Side-chain changes in an antibody Fv directed at a GFA family protein

The target was a GFA family protein from an unclassified Pseudoalteromonas: MELHGSCLCGGASYSVSGEVSGFYLCHCHRCQKSTGSAHGAIVFMDAAQLDWMRGEQLLTHYRVDDSRHEKCFCSVCGSSLPLLVEEQGVVMVPAGSVDNGELPQPNAHIFTSRQQGWQQYIALLPTYEEYPPKESK

The starting Fv had a heavy chain (HC) and a light chain (LC), each numbered sequentially: VH: EVQLVESGGGLVKPGGSLKLSCAASGFDFSNFSMSWVRQTPEKRLEWVATINFVDGSKYYPDSVKGRFTISRDNAKNSLYLQMSSLRSEDTAMYYCARRDILEFFILIMGYWGQGTSVTVSS VL: EIVLTQSPALMAASPGEKVTITCSVSLSDKFIKLFWYQQKSETSPKPWIYGTSNLVSGVPVRFSGSGSGTSYSLTISSMEAEDAATYYCQQSFRGLRTFGGGTKLEIK

Predicted structure:
Amino acid sequence: MELHGSCLCGGASYSVSGEVSGFYLCHCHRCQKSTGSAHGAIVFMDAAQLDWMRGEQLLTHYRVDDSRHEKCFCSVCGSSLPLLVEEQGVVMVPAGSVDNGELPQPNAHIFTSRQQGWQQYIALLPTYEEYPPKESK
Amino acid sequence: EVQLVESGGGLVKPGGSLKLSCAASGFDFSNFSMSWVRQTPEKRLEWVATINFVDGSKYYPDSVKGRFTISRDNAKNSLYLQMSSLRSEDTAMYYCARRDILEFFILIMGYWGQGTSVTVSS
Amino acid sequence: EIVLTQSPALMAASPGEKVTITCSVSLSDKFIKLFWYQQKSETSPKPWIYGTSNLVSGVPVRFSGSGSGTSYSLTISSMEAEDAATYYCQQSFRGLRTFGGGTKLEIK
Repeated sequence: MELHGSCLCGGASYSVSGEVSGFYLCHCHRCQKSTGSAHGAIVFMDAAQLDWMRGEQLLTHYRVDDSRHEKCFCSVCGSSLPLLVEEQGVVMVPAGSVDNGELPQPNAHIFTSRQQGWQQYIALLPTYEEYPPKESK
Repeated sequence: EVQLVESGGGLVKPGGSLKLSCAASGFDFSNFSMSWVRQTPEKRLEWVATINFVDGSKYYPDSVKGRFTISRDNAKNSLYLQMSSLRSEDTAMYYCARRDILEFFILIMGYWGQGTSVTVSS
Repeated sequence: EIVLTQSPALMAASPGEKVTITCSVSLSDKFIKLFWYQQKSETSPKPWIYGTSNLVSGVPVRFSGSGSGTSYSLTISSMEAEDAATYYCQQSFRGLRTFGGGTKLEIK
């Protein structure tokens, strides 16, 4: 599988090729904090190669001191970008950064013992194509 | 208990065809990538095929590409290897292997069956 | 194609001896990781070491893996009789996998 993606500002872009080991929605506490959301949406690429097409100099890495949790993001716009875990040769791809290539369906939610209470009902919420209807009163 | 049972091996002439089967039980088969690995009479290990469970992609080394086809039937918990244009160098014990997900989502051939023997001989 | 060359092909060790088995990789790349498998007589291979240096669950701590670039090794700090087996290194890169030729380790 080959994936292409970029950050919000377009300053950094990448290509990842390899074998998909999984596509997971990770609810661990660190994924919640690093994304500012209910979970991370991460494609794991094993036996993979990550190439930066533009803006490798714009990357910032942050690792939590007492863990192996690490993130890579654009220093200009803050968008999450792929991370090579060099010890293991695995590339973690933020699903939202992907521009091209068809992503498979997510395989599972993981670390759901840390799941935010509001997450469990998201699938039941009403949907609107744009803003919700304005309430007149 | 995890079990992988290979079958379909036998004696076949060069240029012939053979289809191997692997029956899986004791785990959710559809959630695992699967591989075929062969061991030659000289005890060399050679990977021959992988089918990825996420996107269904198939991988082969050049030595078997175009001659071997990996496939799976998740409803039957079965993995297959269709072999054609067989050569004497394809003589080996063929193992079915489950690709286990380890720390950092690394895939490894974590559980192997006992194998089925294929002999390609005039 | 990535070729793995194991050395030695055959060796023997007495109980308590340190054992080192080597695996040379034909290409150095940061996206290549090395795996080790143990195979005992009349059985299928078992995963032993992954990601160069991580022990698979249940592997005795006397085993270790190390290496980088083109040179990798499996080490047994103190040989035990149950360690007699054939050991294979394996690499994965871009969806392709190759094995070393194996090292048969016998107990003296």

All structures, and all judgments of whether a change strengthened, weakened or maintained binding, were computed rather than measured.

Round 1 combined HC S33D in CDR-H1 with HC Y59R in CDR-H2. The serine had only grazed target E19, while the tyrosine had rested against it. The variant was predicted to bind far less strongly than the starting design, which remained the running best. No reliable pose emerged. An aspartate near target E19 may have repelled it, and losing the ring may have cost packing, but the two effects could not be separated.

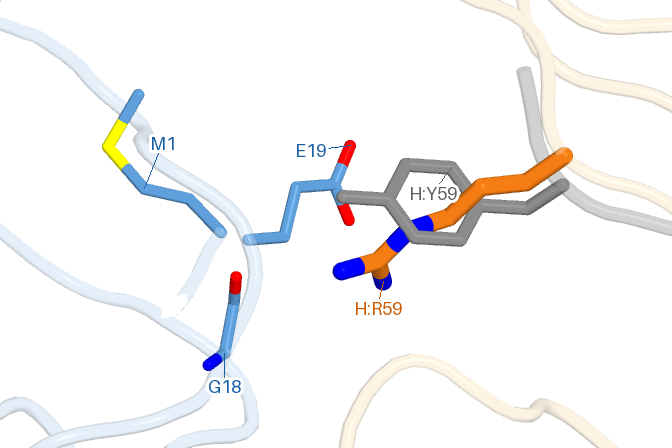
HC Y59R is overlaid on the earlier design's pose near target M1, G18 and E19, with the old side chain gray, the new one orange and target residues blue. In every panel, a dashed line is a polar contact in that particular model; the description keeps to bonds found in a majority of the models.

Round 2 made the framework change LC Y50F, at a tyrosine with no consistent target contact. The modeled complex suggested essentially unchanged binding, and the change was not kept. The phenylalanine made no lasting contact either, so the hydroxyl was probably dispensable, although LC R94 lost its hydrogen bond to target S17.

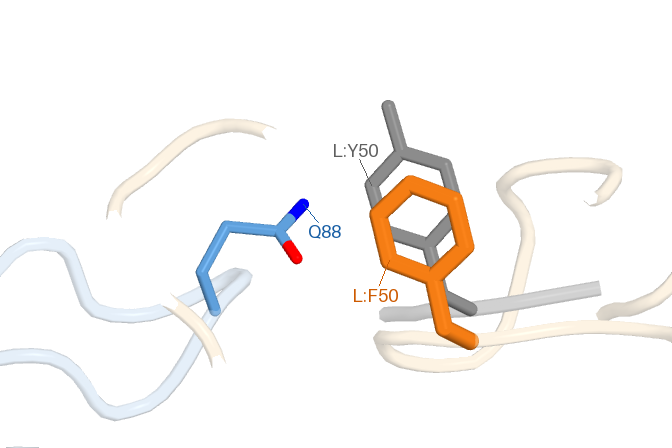
LC Y50F is shown with target Q88.

Round 3 tested HC I101L in CDR-H3, where the isoleucine had brushed target S21 and Y24. Introducing leucine decreased the predicted affinity, and isoleucine was retained. The variant could not be placed with confidence. Such light contacts did not explain the loss, though the β-branched side chain may have helped shape the loop.

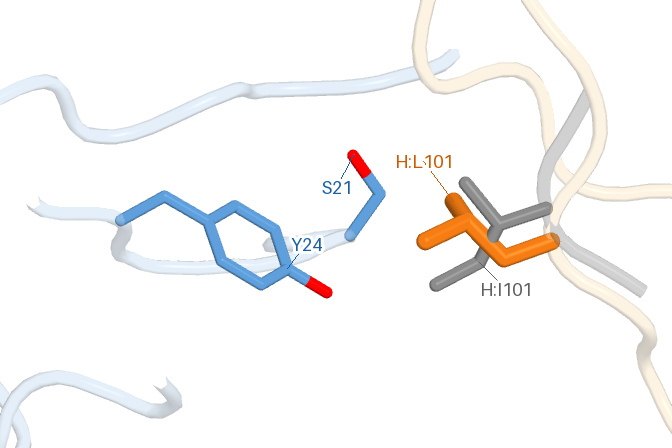
HC I101L is shown with target S21 and Y24.

Round 4 introduced HC F104P, replacing a CDR-H3 ring that had lain against target R68 and Q88. In the prediction, this variant bound more strongly, and it became the running best. Proline kept only the contact with target Q88, and HC F105 lost its contact with target I110. Since contacts were lost, the gain may instead have come from proline restricting the loop to a suitable conformation.

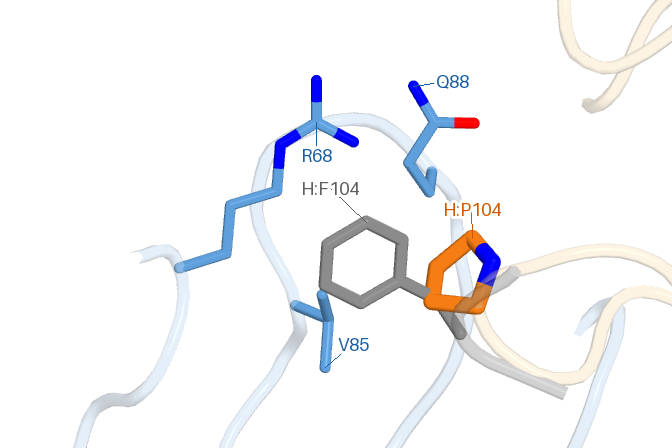
HC F104P is shown with target R68, V85 and Q88.

Round 5 made HC I106V, shortening a CDR-H3 side chain that had touched target D46 and Q88. The model indicated looser binding, and the change was dropped. Valine still met target Q88 but no longer reached D46, suggesting that it filled the space less well.

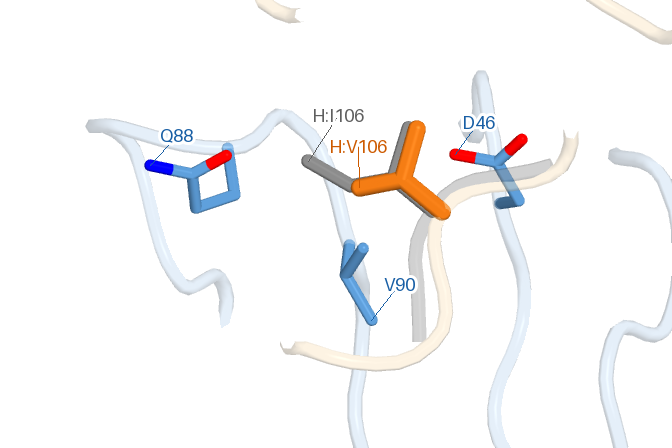
HC I106V is shown with target D46, Q88 and V90.

Round 6 paired HC R99K in CDR-H3 with LC K33R in CDR-L1. HC R99 had formed a salt bridge with target E19, while LC K33 had contacted target A47, Q88 and G89 and hydrogen-bonded to the Q88 backbone. Together the changes increased the computed affinity, and both were carried forward. HC K99 preserved the bridge to target E19. LC R33 kept the packing and hydrogen bond at target Q88 and added a salt bridge with D46. The longer reach of arginine toward that carboxylate offered a plausible explanation, but neither change was tested alone.

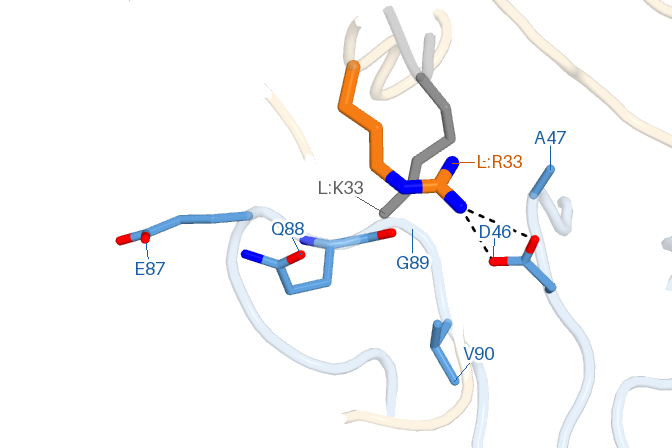
LC K33R is shown with target D46, A47, E87, Q88, G89 and V90.

Round 7 tested HC L107K in CDR-H3. The leucine had nestled against target E19, S21 and D46, with its backbone hydrogen-bonded to D46. The variant was expected to bind far more weakly than the running best and was discarded. It gave no trustworthy pose. Despite the two nearby acids, the site apparently needed nonpolar bulk, perhaps because a partly buried lysine is costly to strip of water.

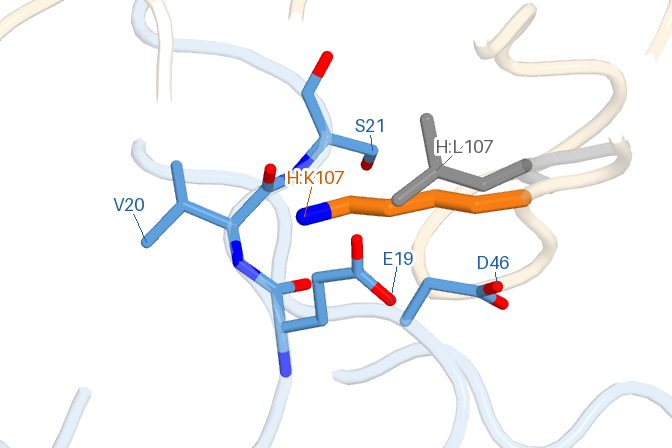
HC L107K is overlaid on the earlier design's pose near target E19, V20, S21 and D46.

Round 8 introduced HC V54P in CDR-H2, where valine had contacted target V20, G22 and P104. Modeling pointed to much looser binding, so valine stayed. The position of the variant on the target was uncertain. Proline, which lacks an amide hydrogen and constrains the backbone, may have distorted the loop through which HC N52 hydrogen-bonded to the backbone of target V20.

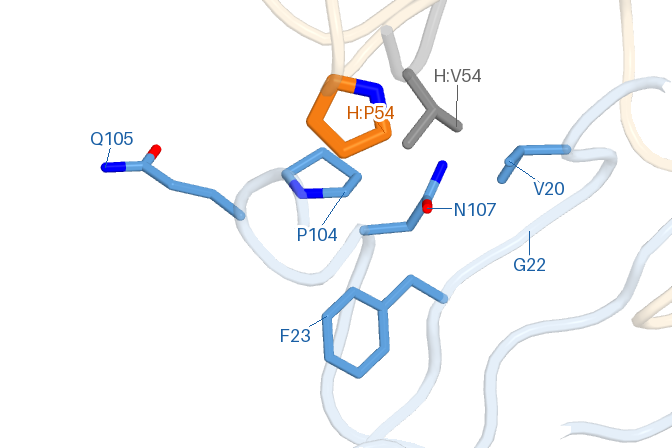
HC V54P is shown with target V20, G22, F23, P104, Q105 and N107.

Round 9 made HC I106L, at an isoleucine that by then leaned only on target Q88. The substitution lowered the predicted affinity and was not adopted. Leucine met target V90 instead. LC F31 gained contacts with target Q49 and L50, and LC R94 exchanged its hydrogen bond to target S17 for one to Q49. As leucine and isoleucine are the same size, shape probably mattered here as well as volume.

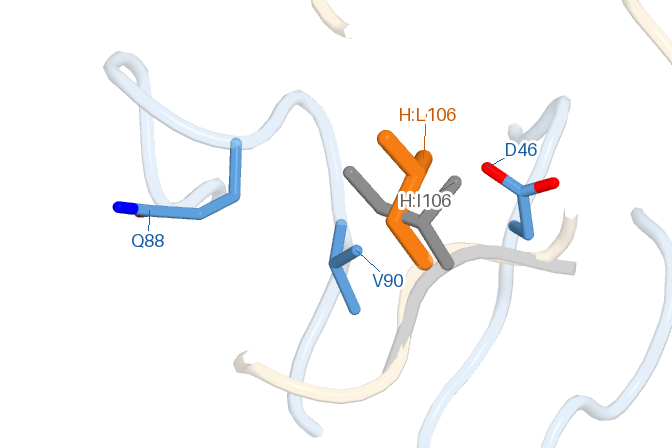
HC I106L is shown with target D46, Q88 and V90.

Round 10 combined HC I106V with LC G95S in CDR-L3. The isoleucine had contacted target Q88, and the glycine had scarcely reached target E19. The pair seemed, in the model, to bind less strongly than the running best, and neither was kept. Valine retained the contact with target Q88, while serine hydrogen-bonded to the backbones of target G18, E19 and A47. LC F31 and R94 gained interactions with target Q49, and LC R97 bridged to target D46, but HC V54 lost target G22. The new bonds apparently failed to offset the valine, which had already been unfavorable alone.

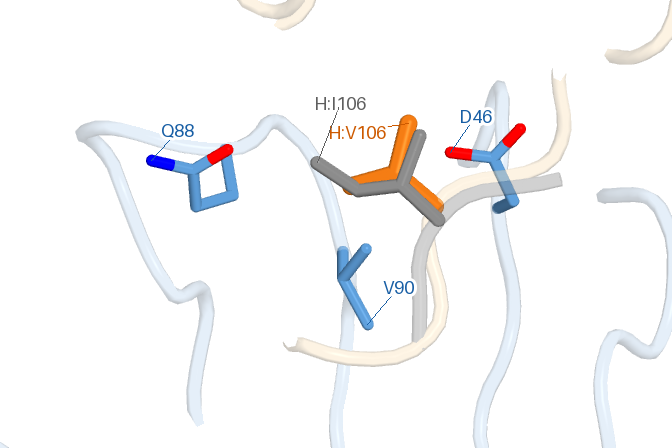
HC I106V is drawn beside target D46, Q88 and V90.

Round 11 tested LC R97Y in CDR-L3, replacing an arginine that had formed a salt bridge with target E19. The modeled complex suggested tighter binding, and the variant became the running best. Tyrosine both lay against target E19 and hydrogen-bonded to it, and HC Y59 gained a hydrogen bond to the backbone of target G18. With HC K99 already pairing with the glutamate, a neutral donor that also supplied packing may have served better than a second positive charge.

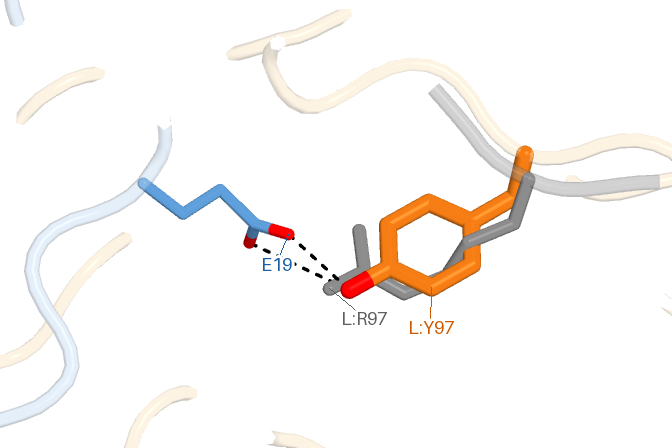
LC R97Y is shown with target E19.

Round 12 joined HC P104Q and HC F105V in CDR-H3. The proline had touched target Q88, and the phenylalanine had sat against target Y24 and F44, its backbone hydrogen-bonded to S21. Introducing the pair sharply decreased the predicted affinity, and both were rejected. Glutamine only skimmed target Y24. Valine kept the backbone bond and target F44 but traded Y24 for V90, while HC D55 gained a contact with target P104. Lost aromatic packing, a more flexible loop, or both could have been responsible.

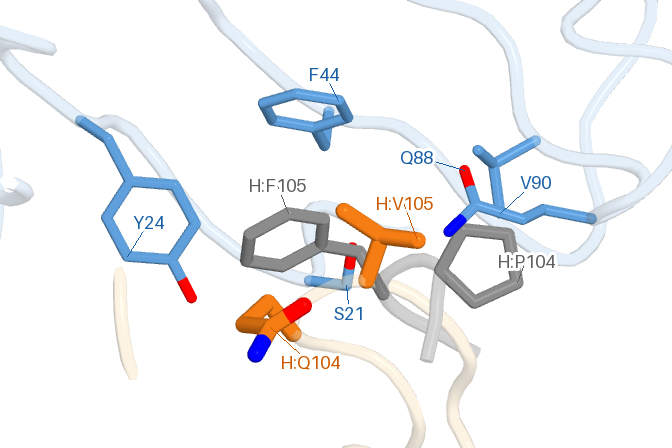
HC P104Q and F105V are shown with target S21, Y24, F44, Q88 and V90.

Round 13 made HC F105Y, adding a hydroxyl to the ring that had met target Y24 and F44. The variant was predicted to bind about as strongly as the running best, which was retained. Tyrosine preserved both contacts and the backbone bond to target S21, and HC D55 again reached target P104. The ring thus seemed to be the useful feature, with the hydroxyl merely tolerated.

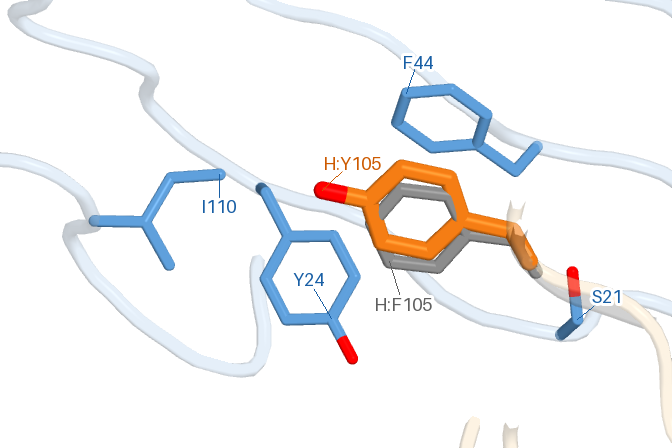
HC F105Y is shown with target S21, Y24, F44 and I110.

Round 14 paired LC F31Y in CDR-L1 with LC F93S in CDR-L3. The former residue had covered target E86, E87, Q88 and G89, and the latter had rested on target Q49. The model indicated far looser binding, and the pair was dropped. LC Y31 contacted target L84 instead, and LC S93 hardly touched target A47. Both original packing patches were lost, and either could have accounted for the decline.

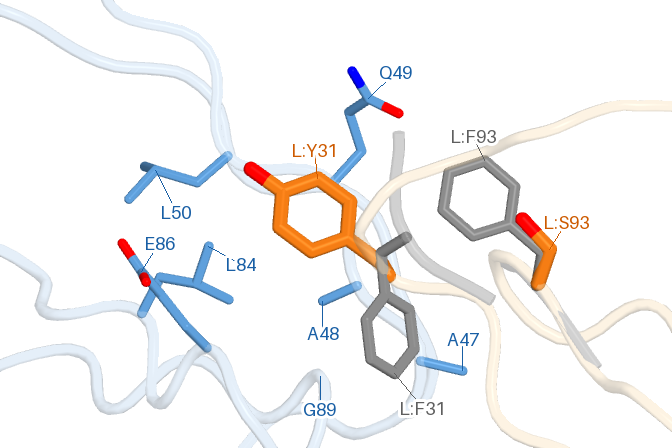
LC F31Y and F93S are shown with target A47, A48, Q49, L50, L84, E86 and G89.

Round 15 tested HC Y59W in CDR-H2. The tyrosine had hydrogen-bonded to the backbones of target M1 and G18 while lying against E19. Tryptophan reduced the computed affinity and was not kept. It made only a glancing contact with target M1, probably because the bulkier indole could reproduce neither the fit of the phenol ring nor the bonds of its hydroxyl.

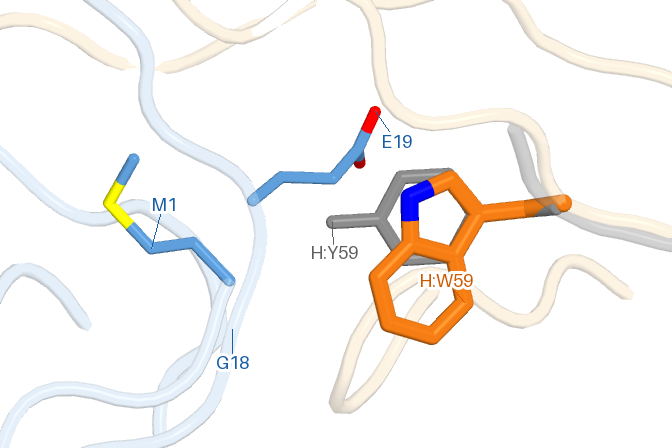
HC Y59W is shown with target M1, G18 and E19.

Round 16 introduced LC F31L, replacing the CDR-L1 ring that had spanned target E86 to G89. The variant appeared to match the running best in predicted binding, and phenylalanine stayed. Leucine contacted target L84 and G89, suggesting that another hydrophobic side chain could find comparable packing here.

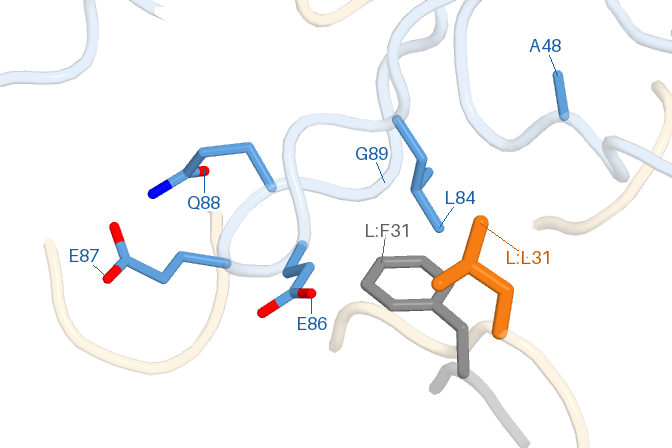
LC F31L is shown with target A48, L84, E86, E87, Q88 and G89.

The best design overall came from round 11 and carried HC R99K, HC F104P, LC K33R and LC R97Y. It was predicted to bind far more strongly than the starting Fv, although its interface was modeled with only moderate confidence. Its sequence was: VH: EVQLVESGGGLVKPGGSLKLSCAASGFDFSNFSMSWVRQTPEKRLEWVATINFVDGSKYYPDSVKGRFTISRDNAKNSLYLQMSSLRSEDTAMYYCARKDILEPFILIMGYWGQGTSVTVSS VL: EIVLTQSPALMAASPGEKVTITCSVSLSDKFIRLFWYQQKSETSPKPWIYGTSNLVSGVPVRFSGSGSGTSYSLTISSMEAEDAATYYCQQSFRGLYTFGGGTKLEIK

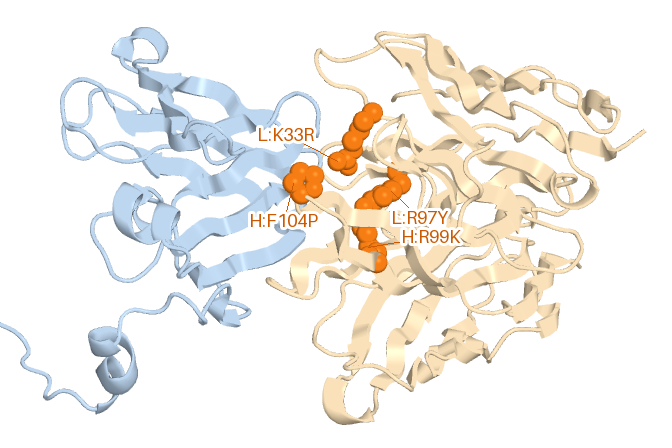
The whole final complex is shown with the target pale blue, the binder pale orange and the side chains that differ from the start as orange spheres.

Taken together, the predictions favored a binder that met target E19 and D46 with a mixture of charge and packing. Target E19 was best served by lysine at HC 99 and tyrosines at HC 59 and LC 97, and target D46 by arginine at LC 33, although the lysine and arginine were only tested together. Leucine at HC 107 lay against both acids. Elsewhere in CDR-H3, the models preferred isoleucine at HC 101, proline at HC 104 and isoleucine at HC 106 beside target Q88, and phenylalanine or tyrosine at HC 105 against target Y24 and F44. Valine at HC 54, phenylalanine at LC 93 and phenylalanine or leucine at LC 31 supplied further packing, while HC N52 and LC R94, never varied, hydrogen-bonded to the target backbone.

The predictions disfavored lysine at HC 107, proline at HC 54, tryptophan at HC 59 and even conservative replacements of the two isoleucines. Paired changes that removed an aromatic ring at HC 59, HC 105 or LC 93 also fared very poorly. Neither extra positive charge near the target's acids nor additional hydrogen bonds guaranteed a predicted gain, and both seemed to help only where the surrounding packing was preserved.